An aspartate lies on the β-sheet of a DUF3316 domain-containing protein from Thalassotalea, a negative charge with greasy valine and isoleucine side chains for company. That sheet is our target, and the binder is a 115-residue nanobody.

Target: MKNLASTLAILTSLYVHCAFAQGTTIELPLMEDARVFYQDTAKLPYVANFYTRSSQQEIVAFYRDSLGEVTSQETKRGRLTLHFANADVQYRVVISQQNNMRQVDIIAQ

Starting nanobody: EVQLVESGGGLVQAGESLRLSCAASGSIDGIDFIGWYRQPPGKQREGVAAINADDRQFYAESVKGRFAISKANAKNTVYLQMNSLRPEDTAVYYCKVLDDDGAYWGQGTQVTVSS

Computed backbone of the complex, before any changes:
């Protein structure tokens, strides 16, 4: 659906490491220690799947810093799902425990 | 909520083939991500192959050219064709579905490849 429309591209001094151009690229934030198995950003929904040694708390903190406040969350059978809305993009982050690691699925749509 | 049952594992010699099946209790049509993972003895679970709703396929480097993922939406079943098997392919193989509700995993099927 979309290409982009016009949005204001903003370089802010508050985000020295990142400038983002709005409306032209949707990126999936990945943690620094992510060991990525799968990433498909050819067309929405974008999906990535990775392993991390980070704790659930660290994963939650990372995505709050990256995507803003959690709009809802649920837990089923020990899996935590977080929902975010950032700009016009809906994100889901699903965290699963796997032995000494967590598997993370992030979906943008 | 989807339930997944893997089958088709077994003991084979190096160089042989196996085909794994993952039967889902509900529709897999339109699911954003379906994948096969494996857990070798004493190691962490790792990704093997995945297929998305548009039938785009992804493979771990260690299995490219030897394994092929496919699905039959009418049978709610995902397959993993494993050719030219090696001892290092020995693992419990798991099926995973990621739907609107979260990630669902099967119980696994054992594949053992003898040298």
């Amino acid at each position: 659906m979309k290409n982009l429309a016009s949005t204001l591209a903003i370089l802010t001094s508050l985000y020295v490491h990142c400038a983002f151009a709005q409306g032209t690229t949707i990126e999936l934030p990945l943690m620094e220690d992510a060991r990525v198995f799968y990433q498909d950003t050819a067309k929405l929904p974008y999906v990535a799947n990775f392993y991390t040694r980070s704790s659930q708390q660290e994963i939650v903190a990372f995505y709050r810093d990256s995507l803003g406040e959690v709009t809802s969350q649920e837990t089923k059978r020990g899996r935590l799902t977080l929902h975010f809305a950032n700009a016009d993009v809906q994100y889901r982050v699903v965290i699963s425990q796997q032995n000494n690691m967590r598997q993370v699925d992030i979906i943008a749509q | 909520e989807v339930q997944l049952v893997e089958s088709g594992g077994g003991l084979v010699q190096a160089g042989e083939s196996l085909r794994l099946s993952c039967a889902a209790s509900g529709s897999i049509d339109g699911i954003d991500f379906i994948g096969w993972y494996r857990q070798p003895p004493g190691k962490q679970r790792e990704g093997v192959a995945a297929i998305n709703a548009d039938d785009r396929q992804f493979y771990a480097e260690s299995v490219k050219g030897r394994f092929a993922i496919s699905k039959a939406n009418a049978k709610n079943t995902v397959y993993l064709q494993m050719n030219s098997l090696r001892p290092e392919d020995t693992a419990v193989y798991y099926c995973k579905v990621l739907d609107d509700d979260g990630a669902y995993w099967g119980q696994g099927t054992q594949v053992t490849v003898s040298s």

Every structure and binding effect here is computed rather than measured. Numbering runs sequentially along each chain, with no antibody scheme. Each design mutates the parent sequence, the best so far, and replaces it only if predicted to bind better.

Q: What verdict would you give K96H, L98R and D99E for binding the target?

A: Very unfavourable; predicted binding goes far down. In the parent's CDR3, K96 forms a salt bridge with that target aspartate, D105, L98 rests against target D105 and I107, and D99's backbone hydrogen-bonds to target R92. The variant cannot be placed reliably, so its contacts are unknown, though a mostly uncharged histidine would probably weaken the bridge.

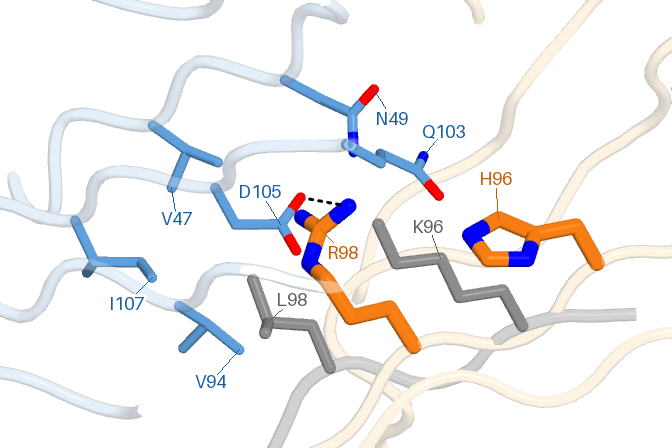
L98R and K96H near target Q103, D105 and I107, with old side chains gray, new ones orange and target residues blue. Dashes in these pictures mark polar contacts in a single prediction; the text counts only contacts that most of the models share.

Q: Do F33Y and L98G make this nanobody a better binder?

A: No, a much worse one, by prediction. In CDR1, residue 33 leaves the target's aromatic F37 and Y38 for V47 and a hydrogen bond to D105. Glycine at binder position 98 loses leucine's contacts with target D105 and I107. Either loss of packing could be responsible.

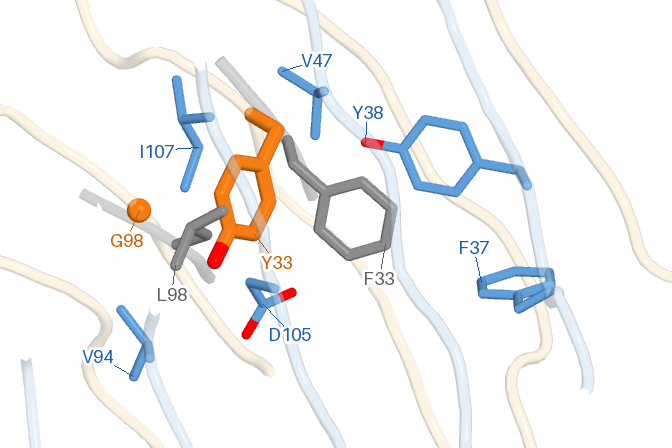
F33Y and L98G with target F37, Y38, V47, D105 and I107.

Q: Should the combination of F33E, D54W and F58N be avoided?

A: Yes, predicted binding drops. Binder E33 hydrogen-bonds to target Y38 but loses F37 and sits near D105, where like charges probably repel. In CDR2, W54 replaces a salt bridge to target K43 with packing, while N58 keeps target Y38 and lets go of D40.

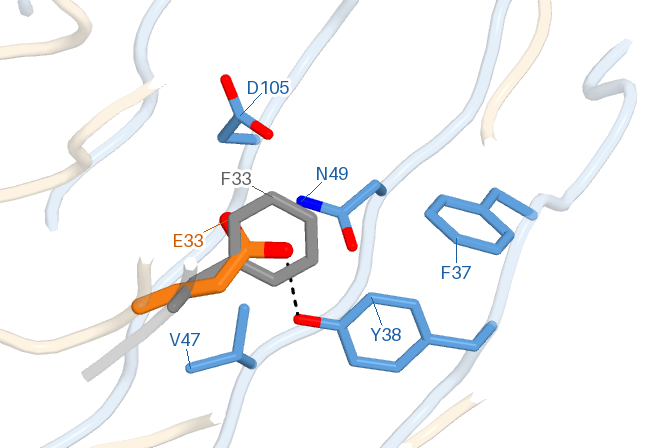
F33E with target F37, Y38 and D105.

Q: Would swapping the parent sequence for the A103L variant improve our hit?

A: Yes, a large predicted improvement. This CDR3 alanine offers only a backbone hydrogen bond to target R79. Leucine keeps it and settles against target R79, V94 and D105, suggesting that a longer side chain fills space alanine leaves empty. A103L joins the parent sequence.

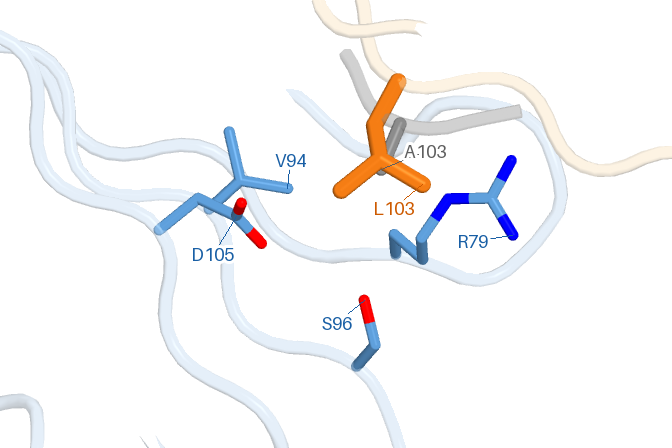
A103L with target R79, V94, S96 and D105.

Q: Is binding increased, decreased or unchanged by N52A and K96T?

A: Greatly decreased, in the model. The binder's N52, in CDR2, gives up its hydrogen bond to target D40, and its K96 gives up target Q103 and D105. Neither shorter replacement finds a lasting partner, and the nanobody shifts, perhaps because those polar links hold it in register.

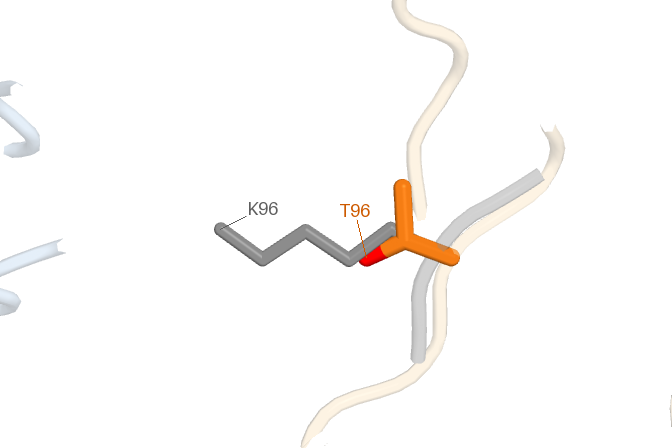
K96T, with the old binder laid onto the new pose and no target residue near enough to draw.

Q: What verdict would you give D32E?

A: Neutral; predicted binding is about flat. This CDR1 residue leans on P45 in a target loop whether it is aspartate or glutamate. An extra methylene with the same charge apparently adds little, and the parent keeps D32.

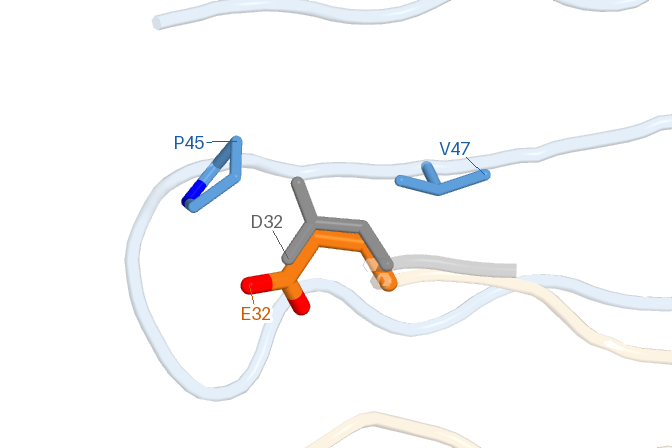
D32E beside target P45 and V47.

Q: Do Q57P and G102D make a better binder?

A: Yes, they are predicted to. In CDR3, G102 only grazes target R92, whereas D102 lies against target K76 and forms a salt bridge with R77. An acid facing basic residues is the likely explanation. Binder position 57 has no stable contact before or after, though proline could help by stiffening CDR2. Both mutations carry forward.

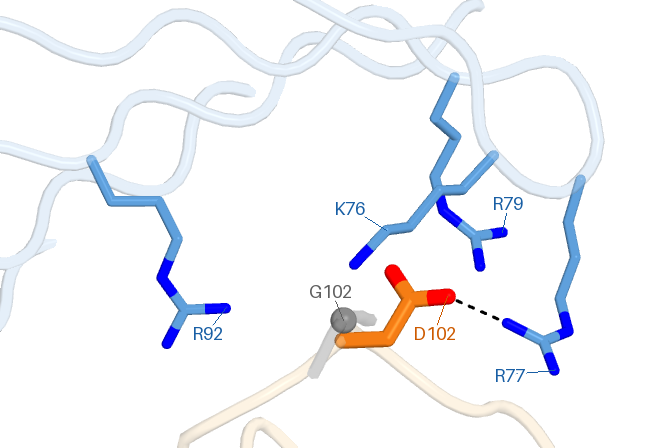
G102D with target K76, R77, R79 and R92.

Q: Should the combination of D32E, N52Y and F58P be avoided?

A: Yes, predicted binding drops steeply. The parent's D32, N52 and F58 meet target P45, D40 and Y38 respectively, but the variant yields no trustworthy complex. Since D32E alone is neutral, suspicion falls on CDR2, where tyrosine may crowd a small polar site and proline removes an aromatic ring and may distort the backbone.

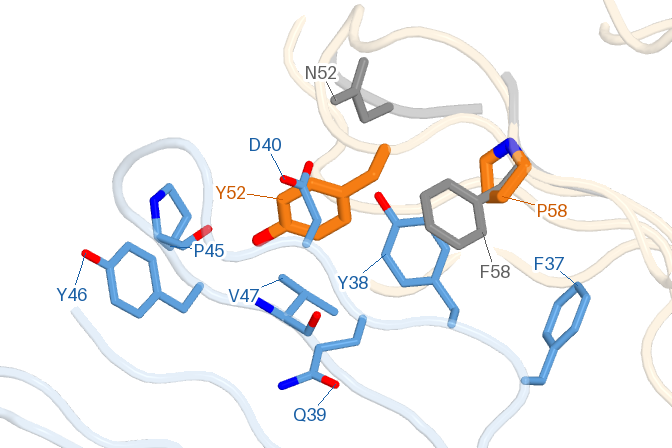
N52Y and F58P laid onto the earlier design's pose, near target F37, Y38 and D40.

Q: Would swapping the parent sequence for the F33A, K96E and D101E variant improve our hit?

A: No, a major predicted setback. Binder E96 hydrogen-bonds to target Q103 but faces D105 with a like charge. Binder A33 scarcely reaches the surface phenylalanine covered, and E101 in CDR3 loses aspartate's salt bridge to target K76. The charge reversal looks costly, although it is not tested alone.

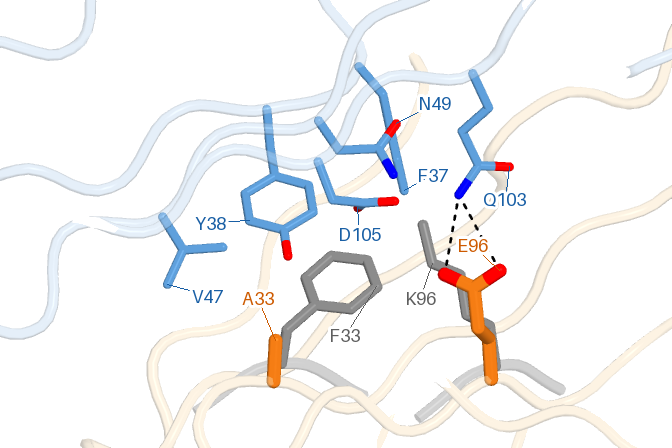
K96E and F33A with target F37, Y38, Q103 and D105.

Q: Is binding increased, decreased or unchanged by F33V?

A: Decreased, the prediction says. Phenylalanine spans target F37, Y38 and N49, while valine reaches only Y38. This lone mutation suggests that being hydrophobic is not enough here: the position seems to need the ring's breadth.

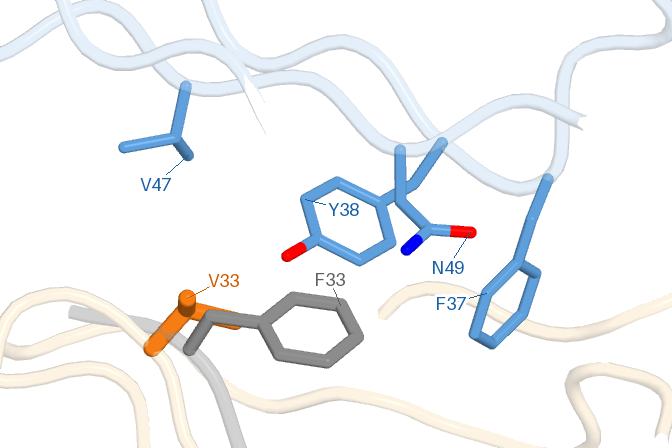
F33V with target F37, Y38, V47 and N49.

Q: What verdict would you give D32E, K96N and Y104R?

A: Very unfavourable; computed binding plunges, leaving no dependable structure to inspect. Asparagine cannot reproduce binder K96's salt bridge to target D105. In CDR3, Y104 rests on target R77, so an arginine there might be repelled. D32E, beside target P45, is the least likely cause.

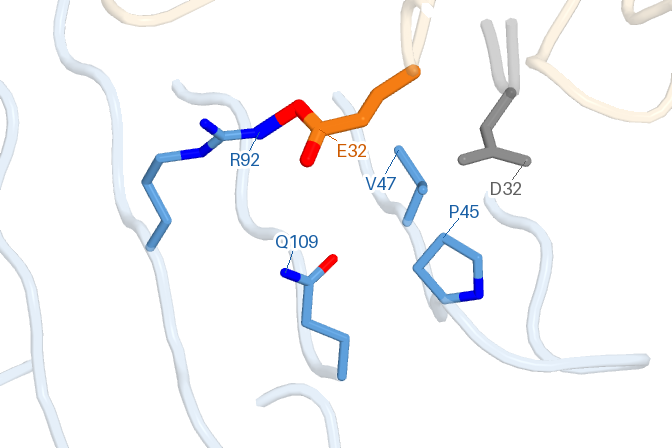
D32E with target P45, V47, R92 and Q109.

Q: Do D32L, R56Y and D101W make a better binder?

A: No, it is predicted to be much the same, and the parent stays. Binder residue 32 moves from target P45 to I107, a natural partner for leucine. Meanwhile, Y56 in CDR2 and W101 in CDR3 forfeit salt bridges to target D40 and K76. New packing may offset those losses, or the bridges may matter little.

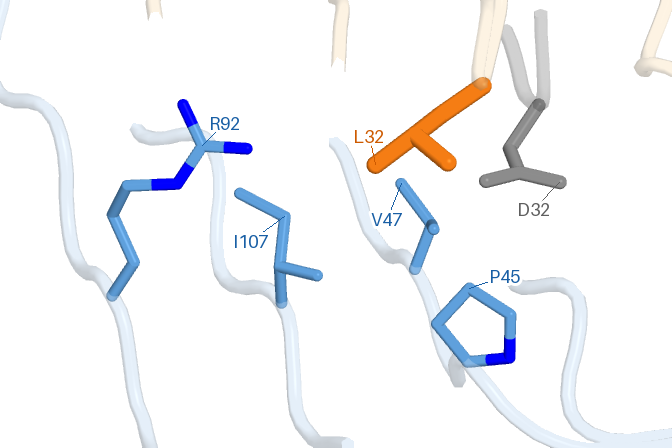
D32L with target P45, V47, R92 and I107.

Q: Should the combination of F33Y, R56H and L98Y be avoided?

A: Yes, modelled binding drops sharply. Binder Y33 exchanges target F37 and N49 for V47 and a hydrogen bond to D40. Binder H56 loses the bridge to target D40, and binder Y98 spreads from target I107 onto V47 and D105. These contacts do not readily explain so large a fall.

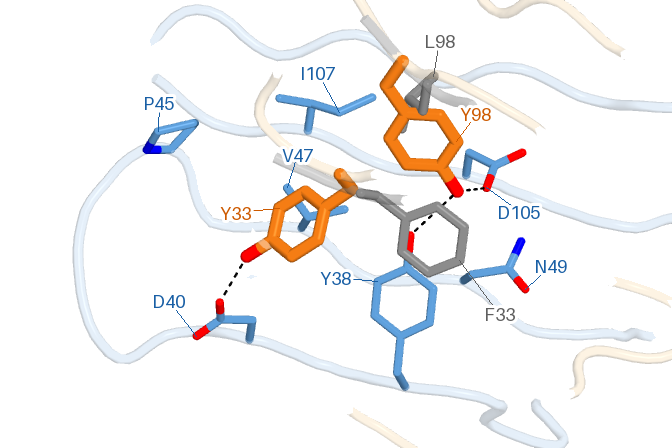
L98Y and F33Y with target Y38, D40, V47, D105 and I107.

Q: Would swapping the parent sequence for the D32L, D99T and L103E variant improve our hit?

A: Yes, a predicted improvement. Like leucine, binder E103 reaches target V94, but it adds salt bridges to K76, R79 and R92, apparently supplying both length and complementary charge. Binder L32 extends from target P45 across hydrophobic V47 and I107, while binder T99 retains the backbone bond to target R92. Their shares cannot be separated, and all three enter the parent sequence.

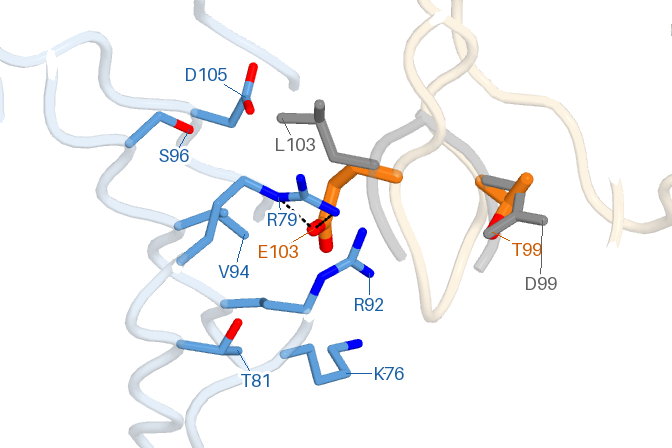
L103E and D99T with target K76, R79, R92 and V94.

Q: Is binding increased, decreased or unchanged by F33Y, N52S and D102W?

A: Decreased, as computed. Binder W102 still touches target K76 but cannot keep aspartate's salt bridges to it and R77. Binder S52 trades a hydrogen bond to target D40 for contact with Y38. Binder Y33 gains a hydrogen bond to target D105, seemingly too little to repay the lost polar links.

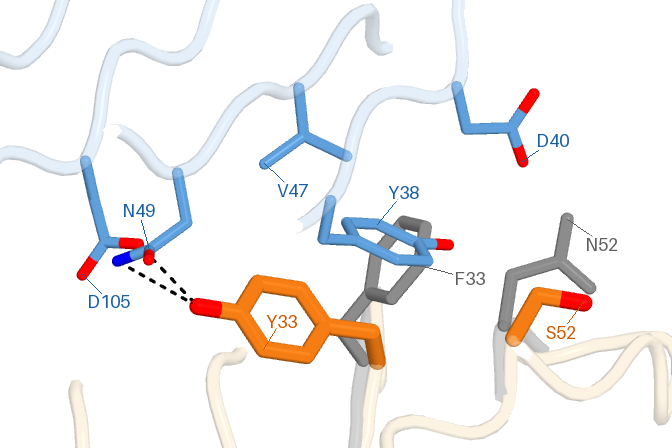
F33Y and N52S with target Y38, D40, V47 and D105.

Q: What verdict would you give D100N?

A: Neutral; expected binding hardly moves. In CDR3, D100 only brushes target R92 and Q109, and asparagine makes a backbone hydrogen bond to R92. This particular charge appears dispensable, but the parent remains as it is.

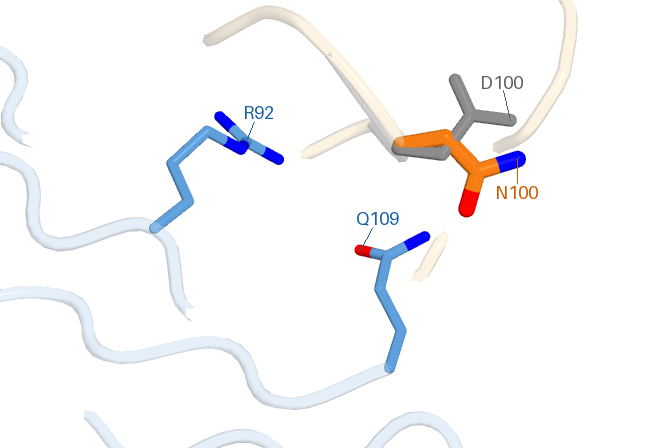
D100N with target R92 and Q109.

The best design overall comes from the D32L, D99T and L103E step. Relative to the start it carries D32L, Q57P, D99T, G102D and A103E, and it is predicted to bind far better, with a confidently modelled interface.

Final nanobody: EVQLVESGGGLVQAGESLRLSCAASGSIDGILFIGWYRQPPGKQREGVAAINADDRPFYAESVKGRFAISKANAKNTVYLQMNSLRPEDTAVYYCKVLTDDDEYWGQGTQVTVSS

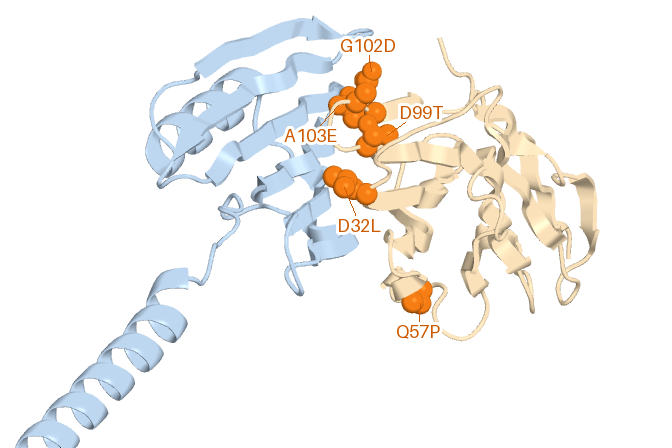
The final complex, with the target pale blue, the binder pale orange and side chains that differ from the start as orange spheres.

So what does this target want? The predictions favour CDR3 acids at 102 and 103 facing the target's basic K76, R77, R79 and R92, with binder residue 103 long enough to reach target V94. They also favour hydrophobic cover on the sheet: binder F33 against target Y38, binder L98 against target I107, and possibly binder L32 over target P45 and V47. Around the target's acids, they favour keeping binder K96 opposite D105 and binder N52 opposite D40.

They argue against shrinking binder F33 or putting an acid close to target D105. Every design that replaces binder N52, F58, K96 or L98, or adds a hydroxyl to F33, is also predicted to bind worse, though each of those changes comes with other mutations, so its individual cost remains uncertain.